Scientist: The target is a phage gp16-like protein from Pseudomonadota, possibly just one domain of it. The site spans its N-terminal helices and nearby loops.

Target sequence: MKNRQQFIQLIHIAKSQLGLDDPTYRAMLAGLELPDSTTKMGIPQLGKVLEHLKRSGFKVRSKAGDRSQADDDQSKMLRGLWLELFNLGHIRDASEAALTAWVKRETGADALQWLNGQQAQSTIEKLKRWRKRVVKVGVPPL

Starting binder, a 66-residue minibinder: SSDEDDFTEEELRDSVPDMLKKVQKGDFSKEEKEEAKRIVKENKDDPKKSYRQLVKILPKNPQEDD

Here is the predicted structure of the unmutated complex.
Amino acid sequence: MKNRQQFIQLIHIAKSQLGLDDPTYRAMLAGLELPDSTTKMGIPQLGKVLEHLKRSGFKVRSKAGDRSQADDDQSKMLRGLWLELFNLGHIRDASEAALTAWVKRETGADALQWLNGQQAQSTIEKLKRWRKRVVKVGVPPL
Amino acid sequence: SSDEDDFTEEELRDSVPDMLKKVQKGDFSKEEKEEAKRIVKENKDDPKKSYRQLVKILPKNPQEDD
């Protein structure tokens, strides 16, 4: 969760990225029915400003995900291994939702994009060991 | 119109090193990373100036940490 400093910092970065001068920025705050300065705002109000700036075109990357699915190399590896086990007949559902549910059971994380590097590596290794076991010893499909 | 006045004094002091860290870890050119280091080093006694100058670099590739 962001604190007040982090919200204000992002709002200033967005203001700079979008090229908003002070009168335009103040008019935006007035149009949102908010105080005329972030010094007078609580966390929910700061969140409203940041959300509006994002909808107005502020481009920012998020560690939790830039898209509906995580696209980093570790997430691609997990999806590939999951699909491979599905094709081998050991997983009944190849969907993102099924992979996410398995990941939640293994790590507690609600989505692939919330895995830290250690959790992502751990789940990758679990799927690799599963694949090795079913290929080497011929474990029957579920 | 001074964005840095939106912070308490402690918040401003903490924001400058945080912004420098974001530039160093982010997708910025070598030149931008060196400029960010110079800004902080040369303005150690003026965190408002450091903040104003860093806020011109970060908009190129900002990252929101959760």
């Amino acid at each position: 969760m962001k604190n007040r400093q982090q919200f204000i910092q992002l709002i200033h970065i967005a203001k700079s990225q979008l090229g908003l001068d002070d009168p335009t920025y103040r008019a935006m705050l007035a149009g949102l029915e908010l105080p005329d300065s972030t010094t007078k705002m609580g966390i929910p109000q700061l969140g409203k400003v940041l959300e509006h700036l994002k909808r107005s075109g502020f481009k920012v990357r998020s560690k939790a995900g830039d898209r509906s699915q995580a696209d980093d190399d570790q997430s691609k590896m997990l999806r590939g291994l999951w699909l491979e086990l599905f094709n081998l007949g050991h997983i009944r559902d190849a969907s993102e939702a099924a992979l996410t549910a398995w990941v939640k059971r293994e790590t507690g994380a609600d989505a692939l994009q919330w895995l830290n590097g250690q959790q992502a590596q751990s789940t990758i290794e679990k799927l690799k060991r599963w694949r090795k076991r079913v290929v080497k010893v011929g474990v029957p499909p579920l | 119109s001074s964005d840095e006045d939106d912070f308490t004094e402690e918040e401003l002091r903490d924001s400058v090193p945080d912004m420098l860290k974001k530039v160093q870890k982010g997708d910025f050119s070598k030149e931008e990373k060196e400029e960010a280091k110079r800004i902080v080093k040369e303005n150690k006694d003026d965190p408002k100036k450091s903040y104003r100058q860093l806020v011109k670099i970060l908009p190129k590739n900002p990252q929101e940490d959760d």

Colleague: Every structure and outcome here is a computed prediction, not a measurement.

Scientist: Binder Q63 hydrogen-bonds to target R61. Would ordering Q63I give me a better binder?

Colleague: Yes, a better one is predicted, and it becomes the parent. I63 lies against target K63, which also gains a salt bridge to binder D65. Isoleucine favors an extended backbone, which may suit this target loop.

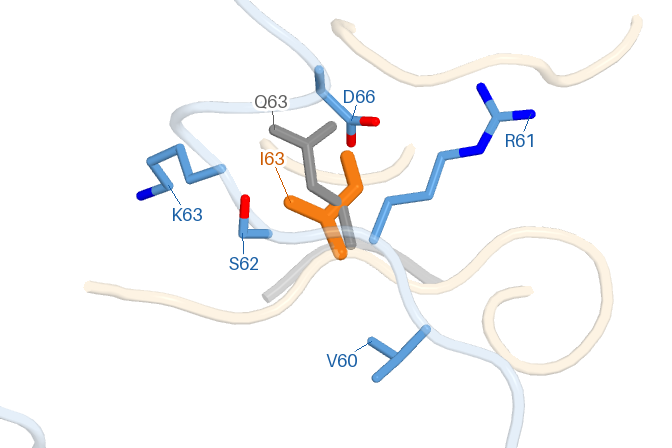
Q63I near target V60, R61 and K63, with the old side chain gray, the new orange and target residues blue. These views use one predicted model apiece and draw its polar contacts as dashes; only those that persist from model to model count as bonds in the text.

Scientist: Binder P62 nestles against target I13, F58 and V60, while binder E64 forms salt bridges with target K2 and K54. Does P62W with E64G strengthen binding?

Colleague: No, predicted binding weakens greatly. The binder shifts, W62 loses target F58 and V60, and the salt bridges vanish. Tryptophan may be too bulky, though glycine could also loosen the tail.

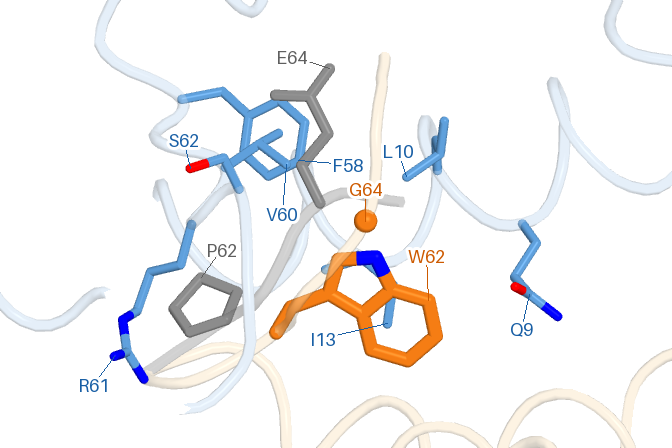
P62W and E64G near target I13, F58, V60 and R61.

Scientist: Binder D3 touches target H12 and pairs with K15; binder D66 makes a backbone hydrogen bond with target M1. Verdict on D3S with D66G?

Colleague: Strongly detrimental, as modelled. S3 still reaches target H12 but loses the salt bridge, and G66 has no lasting contact. Either loss could be responsible.

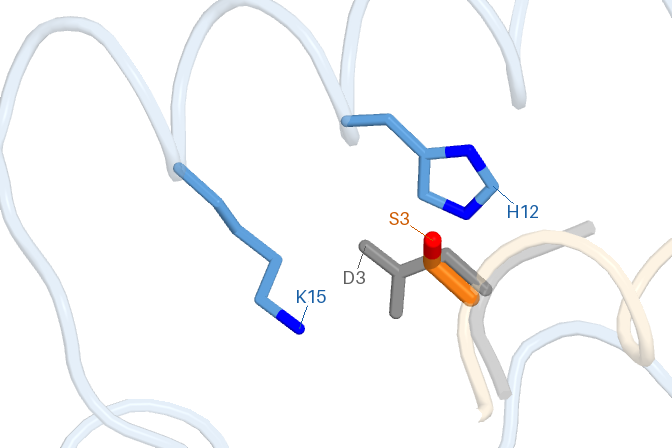
D3S beside target H12 and K15.

Scientist: Binder M19 rests on target Q9. Would I regret ordering M19S?

Colleague: Probably; predicted binding gets far worse, and the mutant has no reliable placement. Serine is presumably too small to cover target Q9.

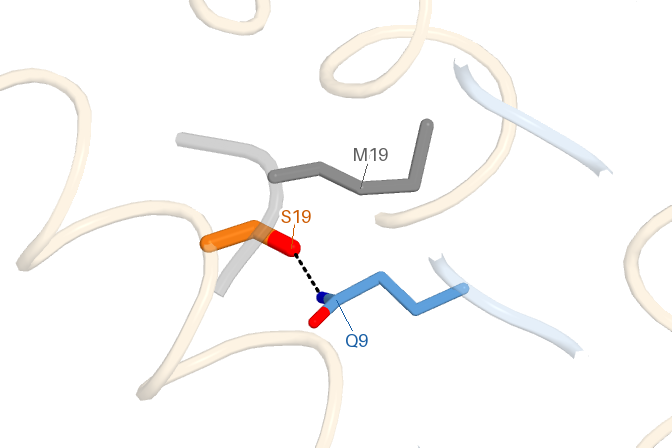
M19S beside target Q9.

Scientist: Binder D6 hydrogen-bonds to target H12 and T38 and touches T39. Would D6P give me a better binder?

Colleague: No, a far worse one is expected, with no dependable binding arrangement. Proline cannot make those side-chain hydrogen bonds and may distort the loop.

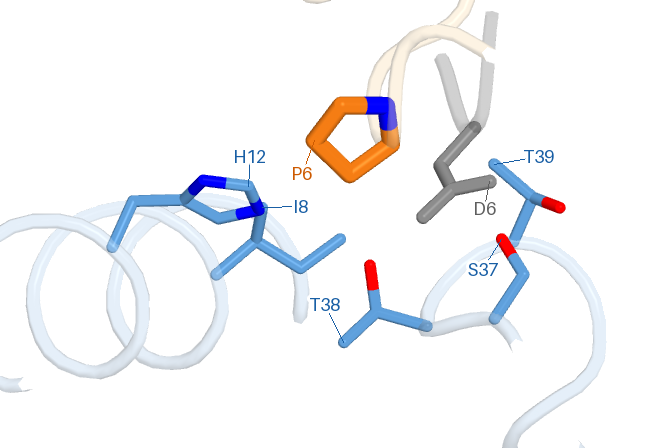
D6P near target H12, T38 and T39.

Scientist: Binder E11 forms a salt bridge with target R4 and leans on Q5. Does E11D bring stronger binding?

Colleague: No, computed binding weakens sharply, and the docking becomes uncertain. Aspartate keeps the charge but is shorter and less suited to a helix, which may explain it.

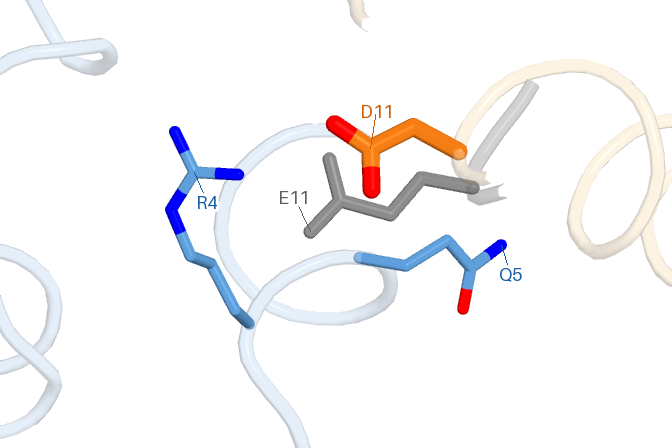
E11D, laid onto the parent's pose, near target R4 and Q5.

Scientist: Binder P62 sits on its hydrophobic patch, and binder E64 reaches target K2 and K54. Verdict on P62E with E64D?

Colleague: Highly detrimental in the prediction. The binder moves, E62 leaves the patch for target K59, and D64 loses the salt bridges. A charge probably suits that patch poorly, though the replacements aren't separated.

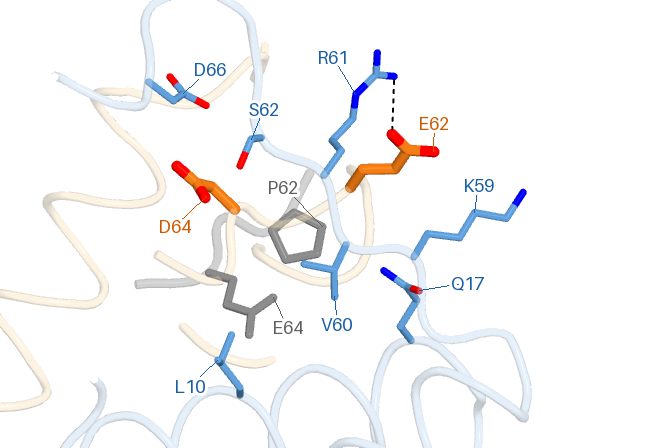
P62E and E64D near target L10, K59, V60 and R61.

Scientist: Binder D3 contacts target H12 and K15. Is D3F something I'd regret?

Colleague: Probably; modelled binding is far worse. F3 touches both residues but cannot form the salt bridge. That loss may contribute in this parent.

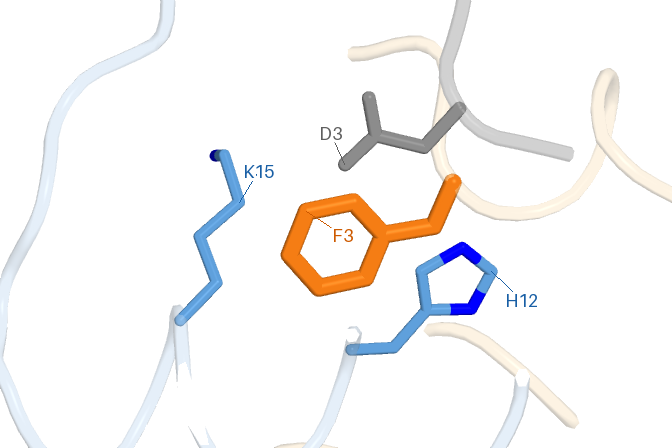
D3F beside target H12 and K15.

Scientist: Binder D14 grazes target Q5, and binder P59 meets target I13, S16 and Q17. Would D14E with P59A be a better order?

Colleague: Yes, it predicts a better binder, and both carry forward. E14 still only grazes target Q5. A59 loses target I13 but keeps S16 and its backbone hydrogen bond to Q17, while binder E11 loses its salt bridge. Contacts don't explain the gain; both new residues may simply suit their helices better.

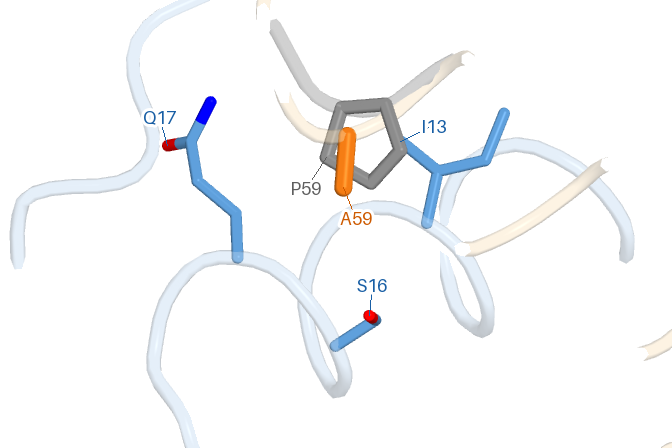
P59A near target I13, S16 and Q17, with the old binder laid onto the new pose.

Scientist: Binder D27 brushes target R61 and Q119, and binder A59 lies against target S16 and Q17. Does D27N with A59K strengthen binding?

Colleague: No, predicted binding about matches the parent, which stays. The binder shifts, N27 remains marginal, and K59 touches the same residues without the hydrogen bond. Contacts gained and lost elsewhere may balance.

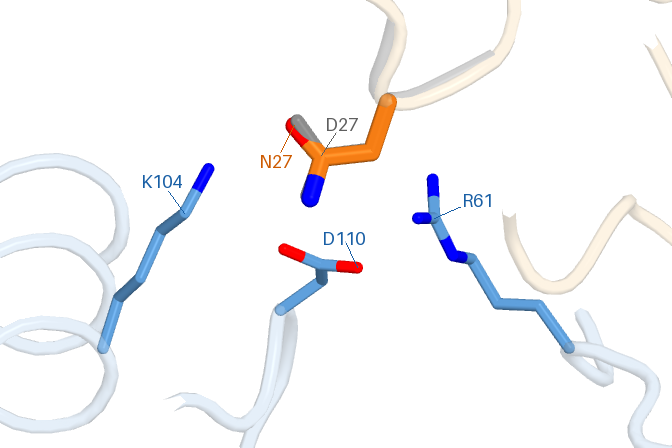
D27N near target R61, K104 and D110, with the old binder laid onto the new pose.

Scientist: Binder M19 covers target Q9, and binder L58 touches target I13. Verdict on M19F with L58F?

Colleague: Detrimental, computationally. Both rings contact target I13, and F19 keeps Q9, but binder A59 loses target S16. The rings may crowd that helix; neither can be blamed alone.

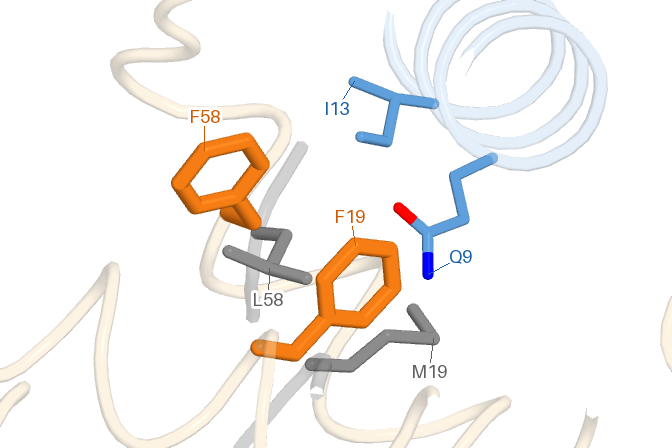
M19F and L58F near target Q9 and I13.

Scientist: Binder D3 pairs with target K15 but sits near the like-charged D22, and binder M19 rests on target Q9. Would I regret D3Y with M19H?

Colleague: Not really; expected binding is about unchanged, so the parent stays. Y3 touches only target H12, and H19 keeps Q9. The salt bridge thus looks dispensable here, unless histidine compensates. Contacts don't explain the contrast with D3F, which had a different parent.

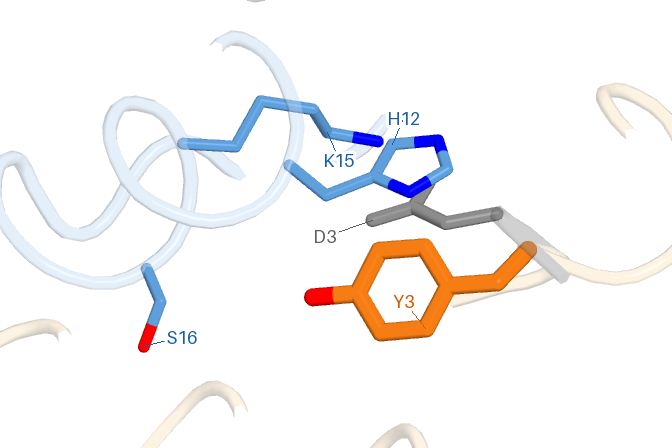
D3Y near target H12, K15 and S16.

Scientist: Binder Q24 has no lasting target contact. Would Q24R give me a better binder?

Colleague: No, a roughly equivalent one is predicted. R24 doesn't engage the target either, which probably explains it.

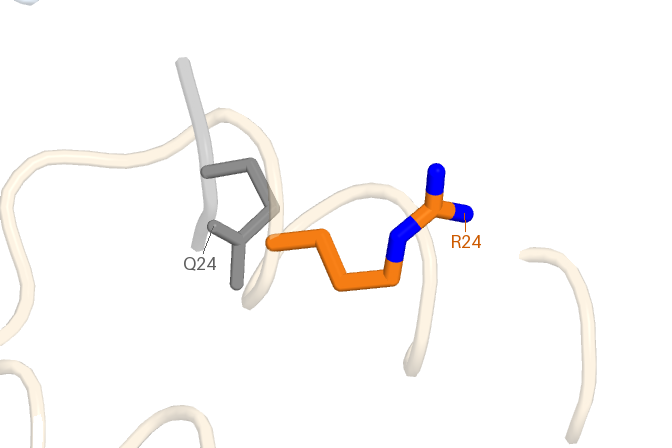
Q24R, with no target residue close enough to draw.

Scientist: Binder E64 has salt bridges to target K2 and K54 and backbone hydrogen bonds with R61 and K63. Does E64L bring stronger binding?

Colleague: No, modelled binding roughly matches the parent. L64 loses all those bonds and just rests on target R61. That tolerance suggests replacing binder P62 drove the earlier paired losses, though the parent and substitutions differ.

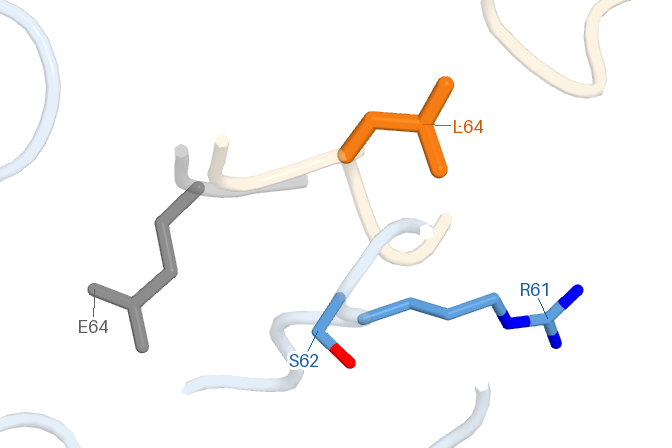
E64L near target R61 and S62, with the old binder laid onto the new pose.

Scientist: Binder L58 touches target I13, and binder A59 meets target S16 and Q17. Verdict on L58I with A59L?

Colleague: Predicted to be detrimental. I58 keeps target I13, and L59 adds it but loses the hydrogen bond to Q17. A59K lost that bond without apparent harm, so I suspect poorer fit or isoleucine's lower helix preference.

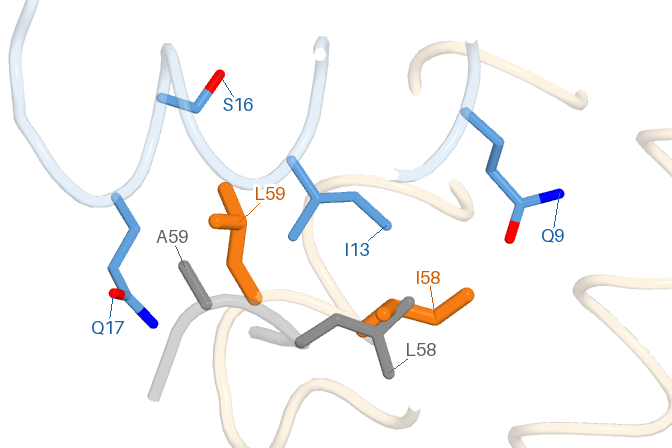
L58I and A59L near target I13, S16 and Q17.

Scientist: Binder N61 skims target R61. Would I regret N61D?

Colleague: Not really; computed binding hardly changes, and the parent stays. D61 gains a salt bridge to target R61, but water may compete for such a pair.

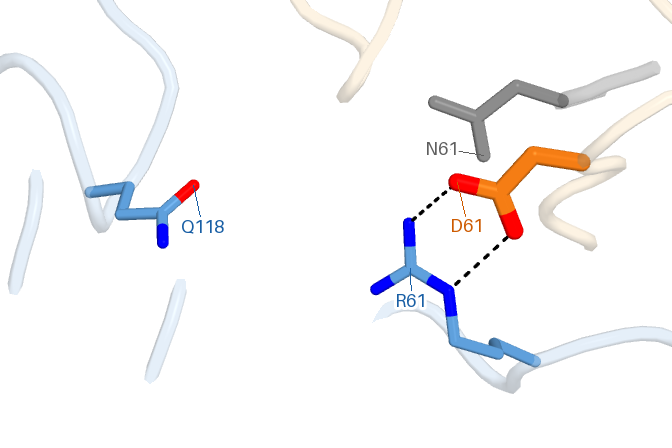
N61D near target R61 and Q118.

Scientist: Binder E11 leans on target Q5, which binder E14 only grazes. Would E11Q with E14L give me a better binder?

Colleague: Yes, a better one is predicted, and both are kept. Q11 still meets target Q5, while L14 makes no lasting contact. Binder F7 regains target H12, and binder Y51 adds target Q9. Removing negative charges may help the helix settle, but neither replacement earns the credit alone.

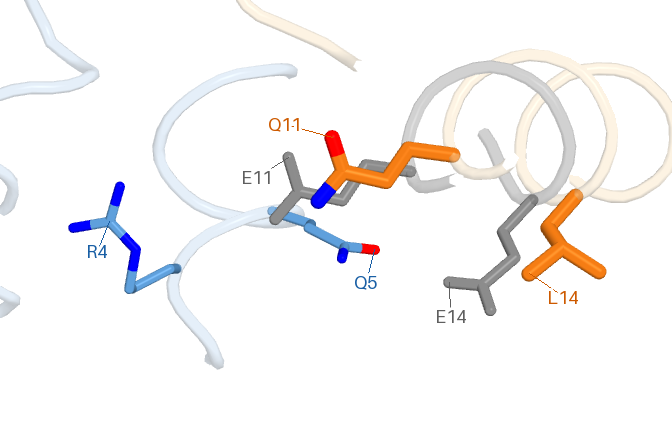
E11Q and E14L near target R4 and Q5.

Scientist: Which design comes out best?

Colleague: That last mutant, predicted to bind far better than the start, with a confidently modelled interface. It carries E11Q, D14L, P59A and Q63I.

Final sequence: SSDEDDFTEEQLRLSVPDMLKKVQKGDFSKEEKEEAKRIVKENKDDPKKSYRQLVKILAKNPIEDD

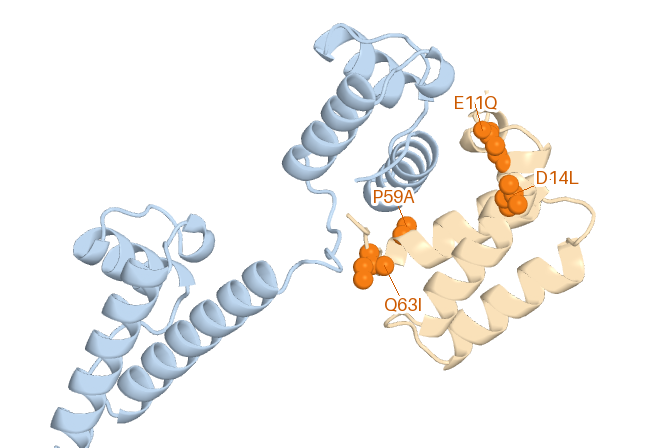
The final complex, with the target pale blue, the binder pale orange and side chains that differ from the start as orange spheres.

Scientist: So what does this target want?

Colleague: The predictions favor close coverage of its first helix. Binder D6 supplies hydrogen bonds to target H12 and T38, while aromatic F7 and Y51 also meet H12. Binder V55 and L58 offer moderately sized hydrophobic side chains to target I13. Along the target's loop, the predictions favor compact proline at binder 62 and isoleucine at 63.

Elsewhere on the binder, they favor glutamine or glutamate at 11, a sizeable residue such as methionine at 19, and alanine at 59, with aspartate the safest choice at 3. They disfavor proline at 6, aspartate at 11, serine at 19 and, judging from paired replacements, ring or beta-branched side chains at 58 and bulk or charge at 62. Salt bridges from binder 61 and 64 appear to add little.